# Fitting a three-helix binder to a nucleoid-associated protein

Let's begin with methionine, the flexible, oily residue that keeps turning up on this site: in its helices, in a central loop and in the tail of the chain. Our target is the nucleoid-associated protein GXZ71_01525 from Bacillota, or possibly one domain of it, and our binder is a minibinder of 88 residues in three helices.

Here is the target: MGGGNMNYSSMLKQAQKMQADIAKAQEELENSTFESKAGGGVVTVAMKGDYTMDSITIDPVVLEDADVEMLQDLILTAVNESVGKINAKKEETMGKATGGMRMPF

And here is the starting binder: SEEIEEAAEEVDKFFEKQVEKQRKQREKMLENLKEILGEILGEKDAKKIVDRLKSETSEAGDLAELFEKAFKFVKKIFEMLKKAESSS

This is the structural model for those sequences.
């Protein structure tokens, strides 16, 4: 009946599906690129979903005119924004994969 | 029962690997950034940027916690499956 949610075969399949969904989504995410800009595009960072940096572009004007602290702030802003995008996508992916198992806790 | 035990071990290993992977990804990001910026700015300035990023972010820890929650959830399901089988 409906009170017999001790259907272990179904629970096992659901857990295995969640593992498979997470693995697939994680692989796809790690191959995706997330781009962010700071200073109106003076610094552009492209990171893959595994947090490796694909590229960083720094406008030569900033290298010539800005001091080190300003350059540091621009780079940190762009990197932190890209990390934030990756983290948000990972949280979304985990929410989708676990959404079918709403009740056990 | 043997099939359930093997499935539980596979899922357990997968989630343990994911938690460790998340923790290592931050370290690799910092090393990658240091190498790239070292080529552009020199080692001294690259180190300053990486040190500031280390001190200002701990977001890899938050992601590991997310995977640990999913890991505990799945592990609890498999523990219940094991108990139900052995108590019958």
């Amino acid at each position: 009946m409906g009170g017999g949610n001790m259907n272990y075969s179904s629970m096992l399949k659901q857990a295995q599906k969640m593992q498979a969904d997470i693995a697939k989504a994680q692989e796809e995410l790690e191959n995706s690129t997330f781009e962010s800009k700071a200073g109106g595009g003076v610094v552009t960072v492209a990171m893959k979903g595994d947090y490796t940096m694909d590229s960083i572009t720094i406008d030569p004007v900033v290298l010539e005119d800005a001091d080190v602290e300003m350059l540091q702030d621009l780079i940190l802003t762009a990197v932190n924004e890209s990390v934030g995008k990756i983290n948000a996508k990972k949280e979304e992916t985990m929410g989708k994969a676990t959404g079918g198992m709403r009740m056990p806790f | 029962s043997e099939e359930i035990e093997e499935a539980a071990e596979e899922v357990d290993k997968f989630f343990e690997k994911q938690v460790e992977k998340q923790r290592k990804q931050r370290e690799k990001m910092l090393e990658n950034l240091k190498e790239i910026l070292g080529e552009i700015l020199g080692e001294k300035d690259a180190k300053k940027i990486v040190d500031r990023l280390k001190s200002e972010t701990s977001e890899a820890g938050d992601l590991a916690e997310l995977f640990e929650k999913a890991f505990k959830f799945v592990k609890k399901i498999f523990e219940m499956l094991k108990k139900a089988e052995s108590s019958s």

Every structure and every effect on binding you will meet comes from a prediction model, and none from the bench. At each step, a script makes one change to the best design so far.

## The target's central loop and tail

Introduce N32D and what you get is no real shift in predicted binding. The asparagine, in the binder's first helix, makes a hydrogen bond to the backbone of the target's M53. Aspartate has a similar shape but lacks the amide's donor group, and it finds no steady partner. Elsewhere, the binder's I49 picks up the target's L76. The hydrogen bond looks dispensable, and we stay with the starting design.

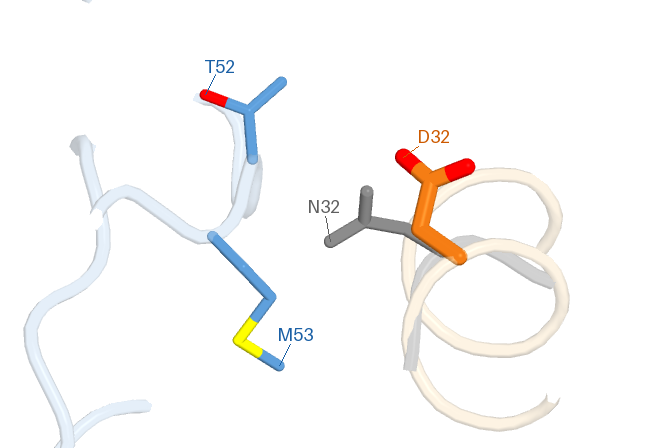
N32D beside the target's T52 and M53, with the old side chain in gray, the new one in orange and the target's residues in blue. Dashes in these pictures mark polar contacts in a single prediction; the text goes by what most predictions agree on, which may be fewer bonds.

Consider K76S. Relative to the best design so far, the predicted affinity is neither raised nor lowered. This lysine in the binder's third helix only grazes F105, at the tip of the target's tail, and the short serine has no lasting contact. There is probably little to lose here. We keep the lysine.

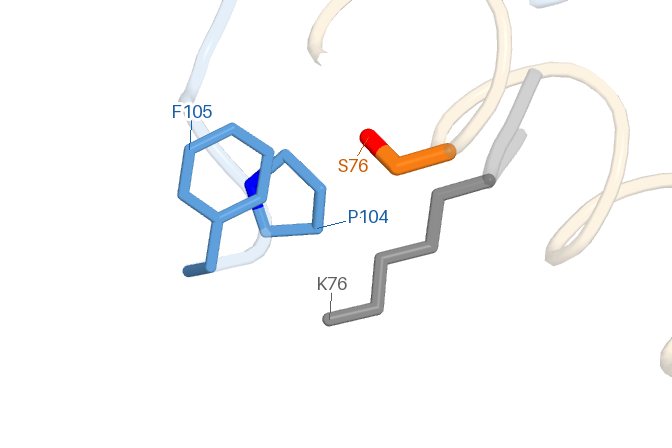
K76S with the target's P104 and F105.

Against the best design so far, N32G likely ties on predicted binding. Glycine removes the side chain altogether, and with it the hydrogen bond to the target's M53. Farther off, the binder's L81 takes over from its I77 in touching the target's M11. With both aspartate and glycine tolerated, we can infer that little rests on the asparagine, though it stays in place.

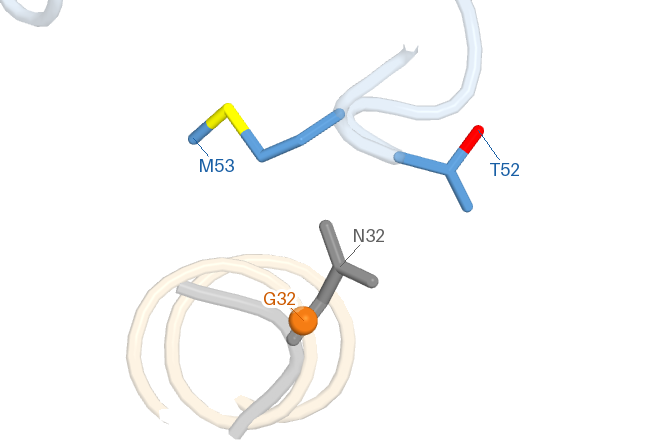
N32G with the target's T52 and M53.

## The target's N-terminal helical stretch

F14I sharply weakens predicted binding to the target. The phenylalanine, in the binder's first helix, lies against the target's Q19, I22 and A23. With isoleucine, the model cannot settle on a reliable arrangement of the complex, so we have no new contacts to read. Both residues are hydrophobic, which suggests that being oily is not enough: this surface may need the breadth and reach of a flat ring. F14 stays.

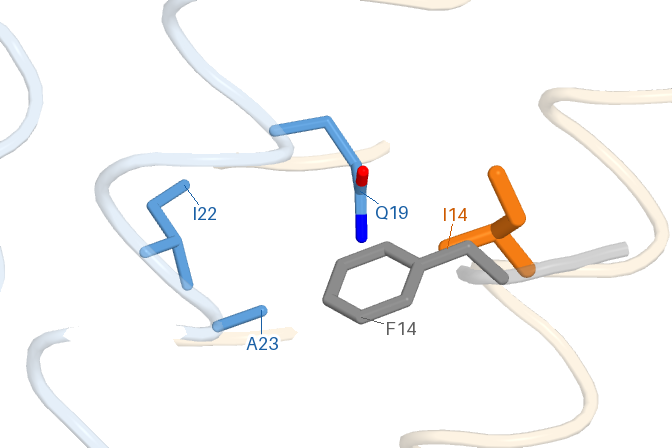
F14I with the target's Q19, I22 and A23.

It would seem that F78H leaves the predicted affinity lower. This phenylalanine belongs to the binder's third helix and rests on the target's L12. Again the altered binder cannot be placed with any certainty. Histidine keeps a ring, but a smaller, more polar one, and a plausible reading is that its nitrogens are poor company for a leucine. We keep F78 too.

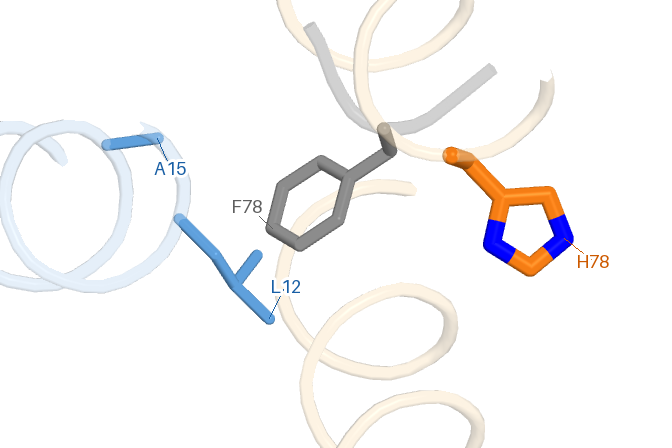
F78H with the target's L12 and A15.

## The target's C-terminal helical stretch

Introduce T57V and the modelled binding stays about where it is. Threonine, in the binder's second helix, just brushes the target's N80. Valine swaps the hydroxyl for a methyl and brushes the target's V83 as well, while the binder's M80 gains a contact with the target's M6. Such a light touch apparently offers little reward for extra hydrophobicity, and the change is left behind.

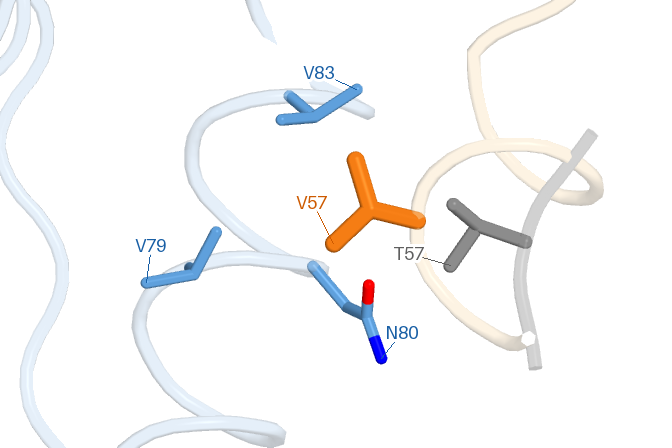
T57V with the target's V79, N80 and V83.

Consider K48D. The computed affinity is neither higher nor lower than that of the best design so far. Lysine and aspartate alike only skim the target's Q72 from the binder's second helix, and the binder's I49 again picks up the target's L76. Reversing a charge probably matters little when the neighbour is neutral and hardly within reach. The lysine remains.

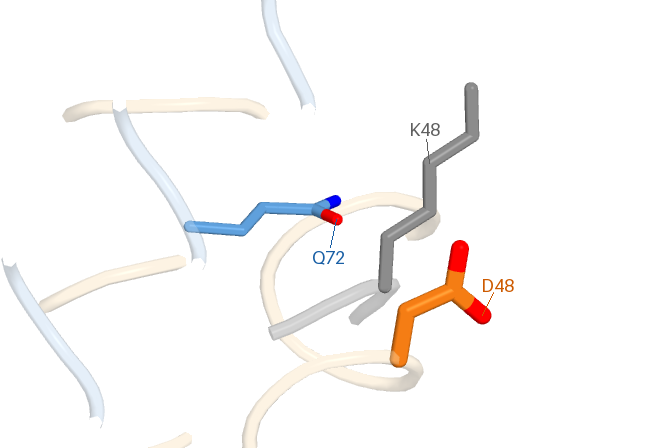
K48D with the target's Q72.

Against the best design so far, L66K likely comes out even on predicted binding. Leucine, in the binder's third helix, leans on the target's E91 and M94. Lysine still lies along E91 and now forms a salt bridge with it, but lets go of M94. The binder's N32, K48 and L81 also gain contacts, with the target's T52, Q72 and M11 respectively. Perhaps the charge pair merely pays for the lost hydrophobic contact. We are still on the starting design.

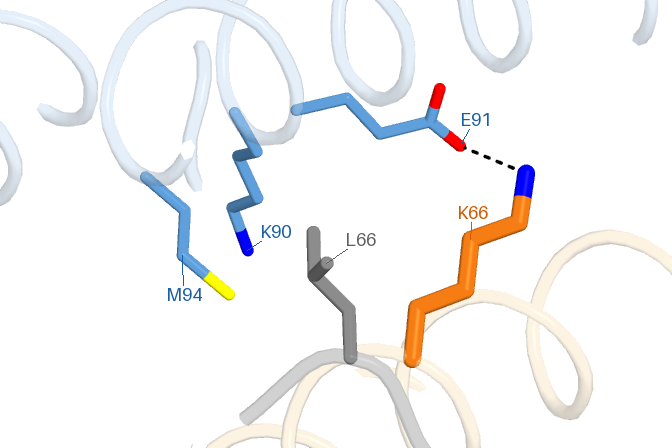
L66K with the target's K90, E91 and M94.

L63V greatly strengthens predicted binding to the target. The position is in the binder's third helix, and valine sits against the same target residues as leucine, N87 and K90. The differences appear elsewhere: the binder's N32 meets the target's T52, its F67 reaches Q26, and its F73 reaches R102. A shorter side chain may let the binder settle more snugly, although the local contacts don't explain so large a gain. This becomes the best design so far.

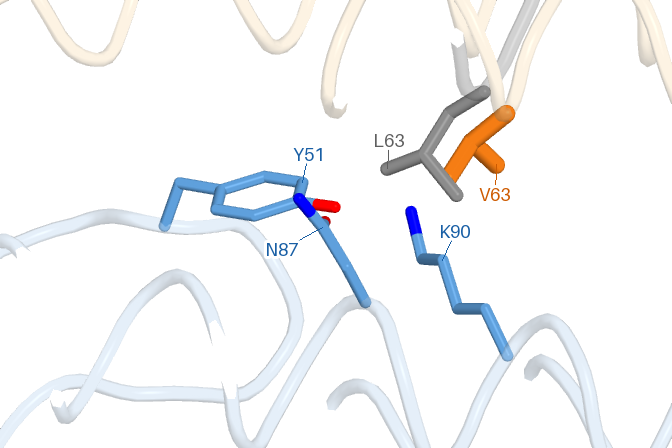
L63V with the target's Y51, N87 and K90.

It would seem that F67L leaves the computed affinity lower. From the binder's third helix, the ring spans the target's I22, Q26 and M94, touching both helical stretches. Leucine holds on to I22 alone. The binder's V63, L66 and F78 also lose the target's N87, M94 and L12 respectively, and new contacts from its V11 to the target's A15 and its K76 to F105 evidently don't compensate. I read the ring as a bridge that leucine is too small to replace. We keep F67.

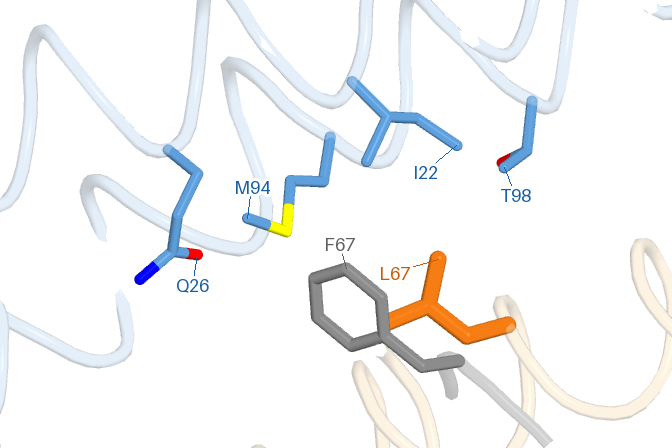
F67L with the target's I22, Q26, M94 and T98.

## The tail and the face opposite the binder's second helix

Introduce K76I and you get no appreciable shift in predicted binding. In the design carrying V63, this third-helix lysine lies against the target's M103. Isoleucine, though more hydrophobic, is shorter and only just reaches it. Taken with the earlier serine, that suggests a position indifferent to its chemistry. The lysine stays.

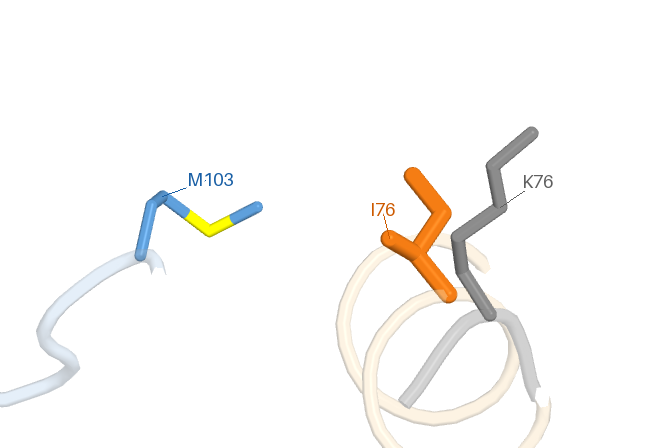
K76I with the target's M103.

Consider E56Y. Relative to the best design so far, the predicted affinity is lowered. Here the glutamate, in the binder's second helix, makes a hydrogen bond to the target's N80. Tyrosine presses against N80 without making that bond, and the binder's N32 loses the target's T52. An asparagine's amide is presumably better served by a hydrogen-bond partner than by a bulky ring. We keep the glutamate.

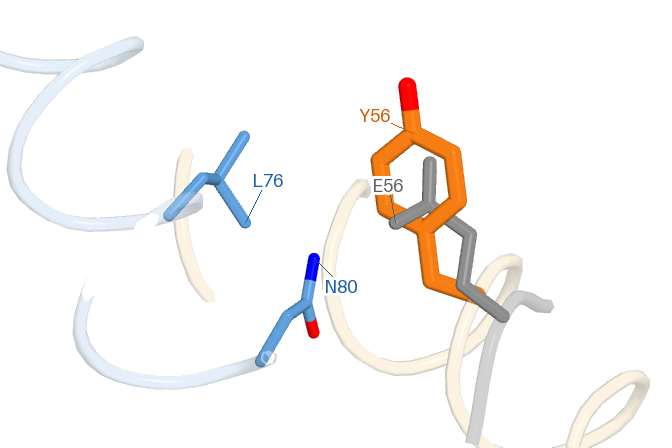
E56Y with the target's L76 and N80.

Against the best design so far, I77F likely wins on predicted binding. Isoleucine, in the binder's third helix, touches only the target's M11. Phenylalanine keeps that contact, adds A15, and gathers in the tail at M101, R102, M103 and P104. Elsewhere, the binder's E3, I49 and A70 gain the target's L12, L76 and M94, while its F73 and M80 give up R102 and M11. Methionine and proline both sit well against aromatic rings, so the larger side chain probably fills a space between helix and tail. We carry F77 forward alongside V63.

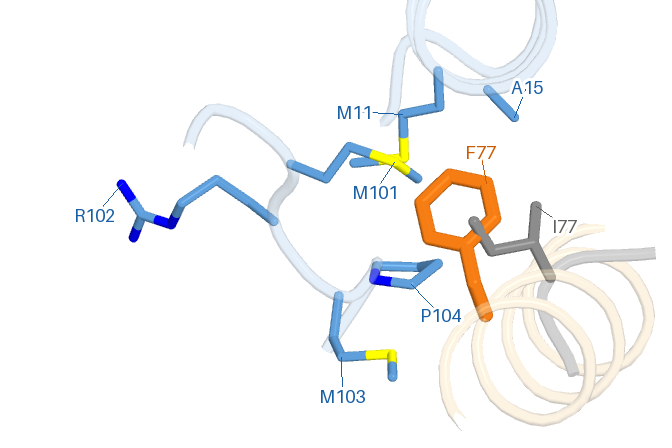
I77F with the target's M11, A15, M101, R102, M103 and P104.

I49V leaves predicted binding essentially unchanged. From the binder's second helix, isoleucine meets the target's Q72, I75 and L76. Valine, one carbon smaller, loses I75 but keeps the others, and the binder's L41 gains the target's L71. This patch seems able to absorb a small trim. We stay with isoleucine.

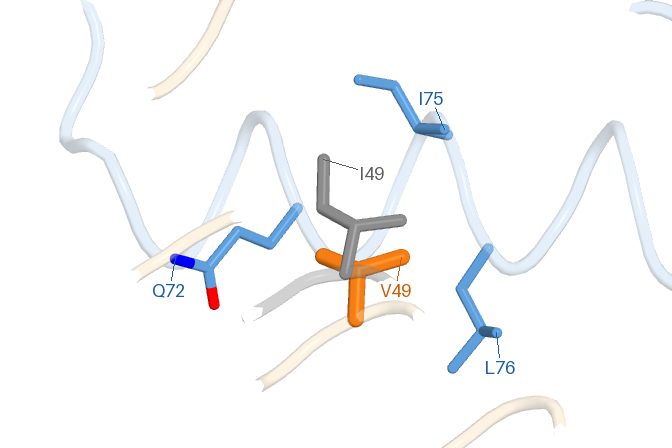
I49V with the target's Q72, I75 and L76.

## Polar side chains on the binder's first and second helices

It would seem that V11N leaves the predicted affinity higher. Valine, in the binder's first helix, scarcely reaches the target's Q19, whereas asparagine makes a hydrogen bond to it. The binder's V74 also gains the target's M101, although its A7, F14 and F77 lose L12, A23 and A15 respectively. Amides can both donate and accept hydrogen bonds, and giving the glutamine such a partner is the likeliest source of the gain. N11 joins V63 and F77 in the best design so far.

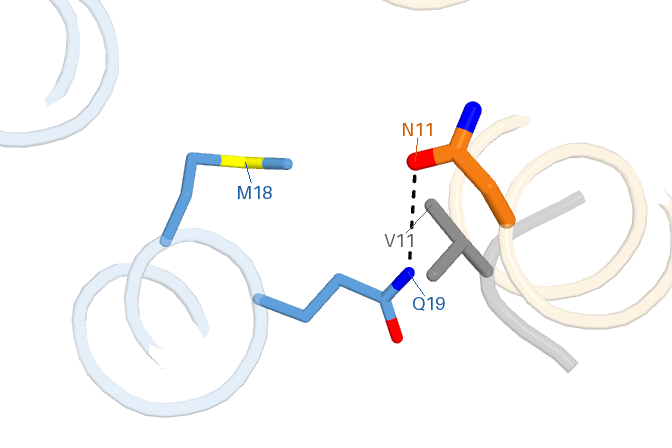
V11N with the target's M18 and Q19.

Introduce K44E and what you get is no shift in computed binding. Neither lysine nor glutamate keeps any contact with the target from this spot in the binder's second helix, which is presumably why reversing the charge goes unnoticed. The lysine stays.

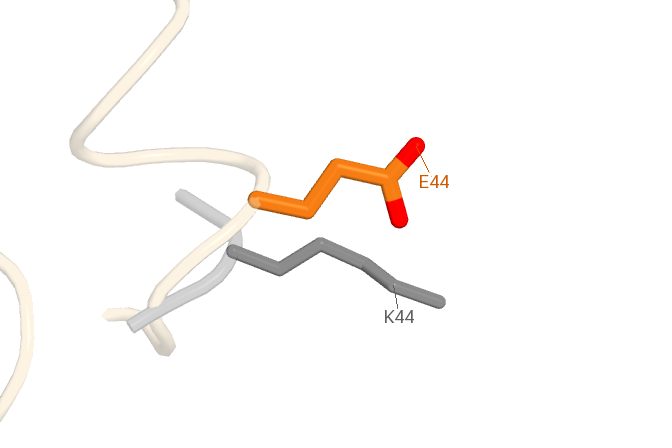
K44E, with no target residue close enough to be drawn.

## The whole interface

The best design overall carries V11N, L63V and I77F. It is predicted to bind far better than the starting design, and the model is confident in its interface.

Here is its sequence: SEEIEEAAEENDKFFEKQVEKQRKQREKMLENLKEILGEILGEKDAKKIVDRLKSETSEAGDVAELFEKAFKFVKKFFEMLKKAESSS

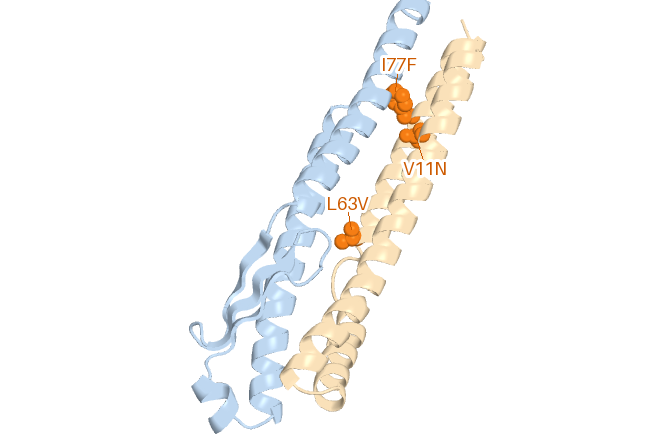
The final complex, with the target in pale blue, the binder in pale orange and the side chains that differ from the start as orange spheres.

So what does this target want? The predictions favor broad aromatic side chains at binder position 14, against the target's Q19 and I22; at 67, between its Q26 and M94; at 77, between its M11 and its tail; and at 78, beside its L12 and A15. At binder position 63, facing the target's N87 and K90, they favor compact valine over leucine. They also favor hydrogen-bond partners for the target's amides: asparagine at binder position 11 for Q19, and glutamate at 56 for N80.

The modelled interface also includes hydrophobic contacts from the binder's F15, L33, I36, L37 and L53, and salt bridges from its K21 and R52 to the target's E30 and D73, though no step tests these. Binder positions 32, 44, 48, 49, 57, 66 and 76 tolerate the changes tried, with no predicted gain. What the predictions warn against is trading the rings at 14 and 67 for smaller aliphatic side chains, making the ring at 78 polar, or replacing the hydrogen bond at 56 with bulk.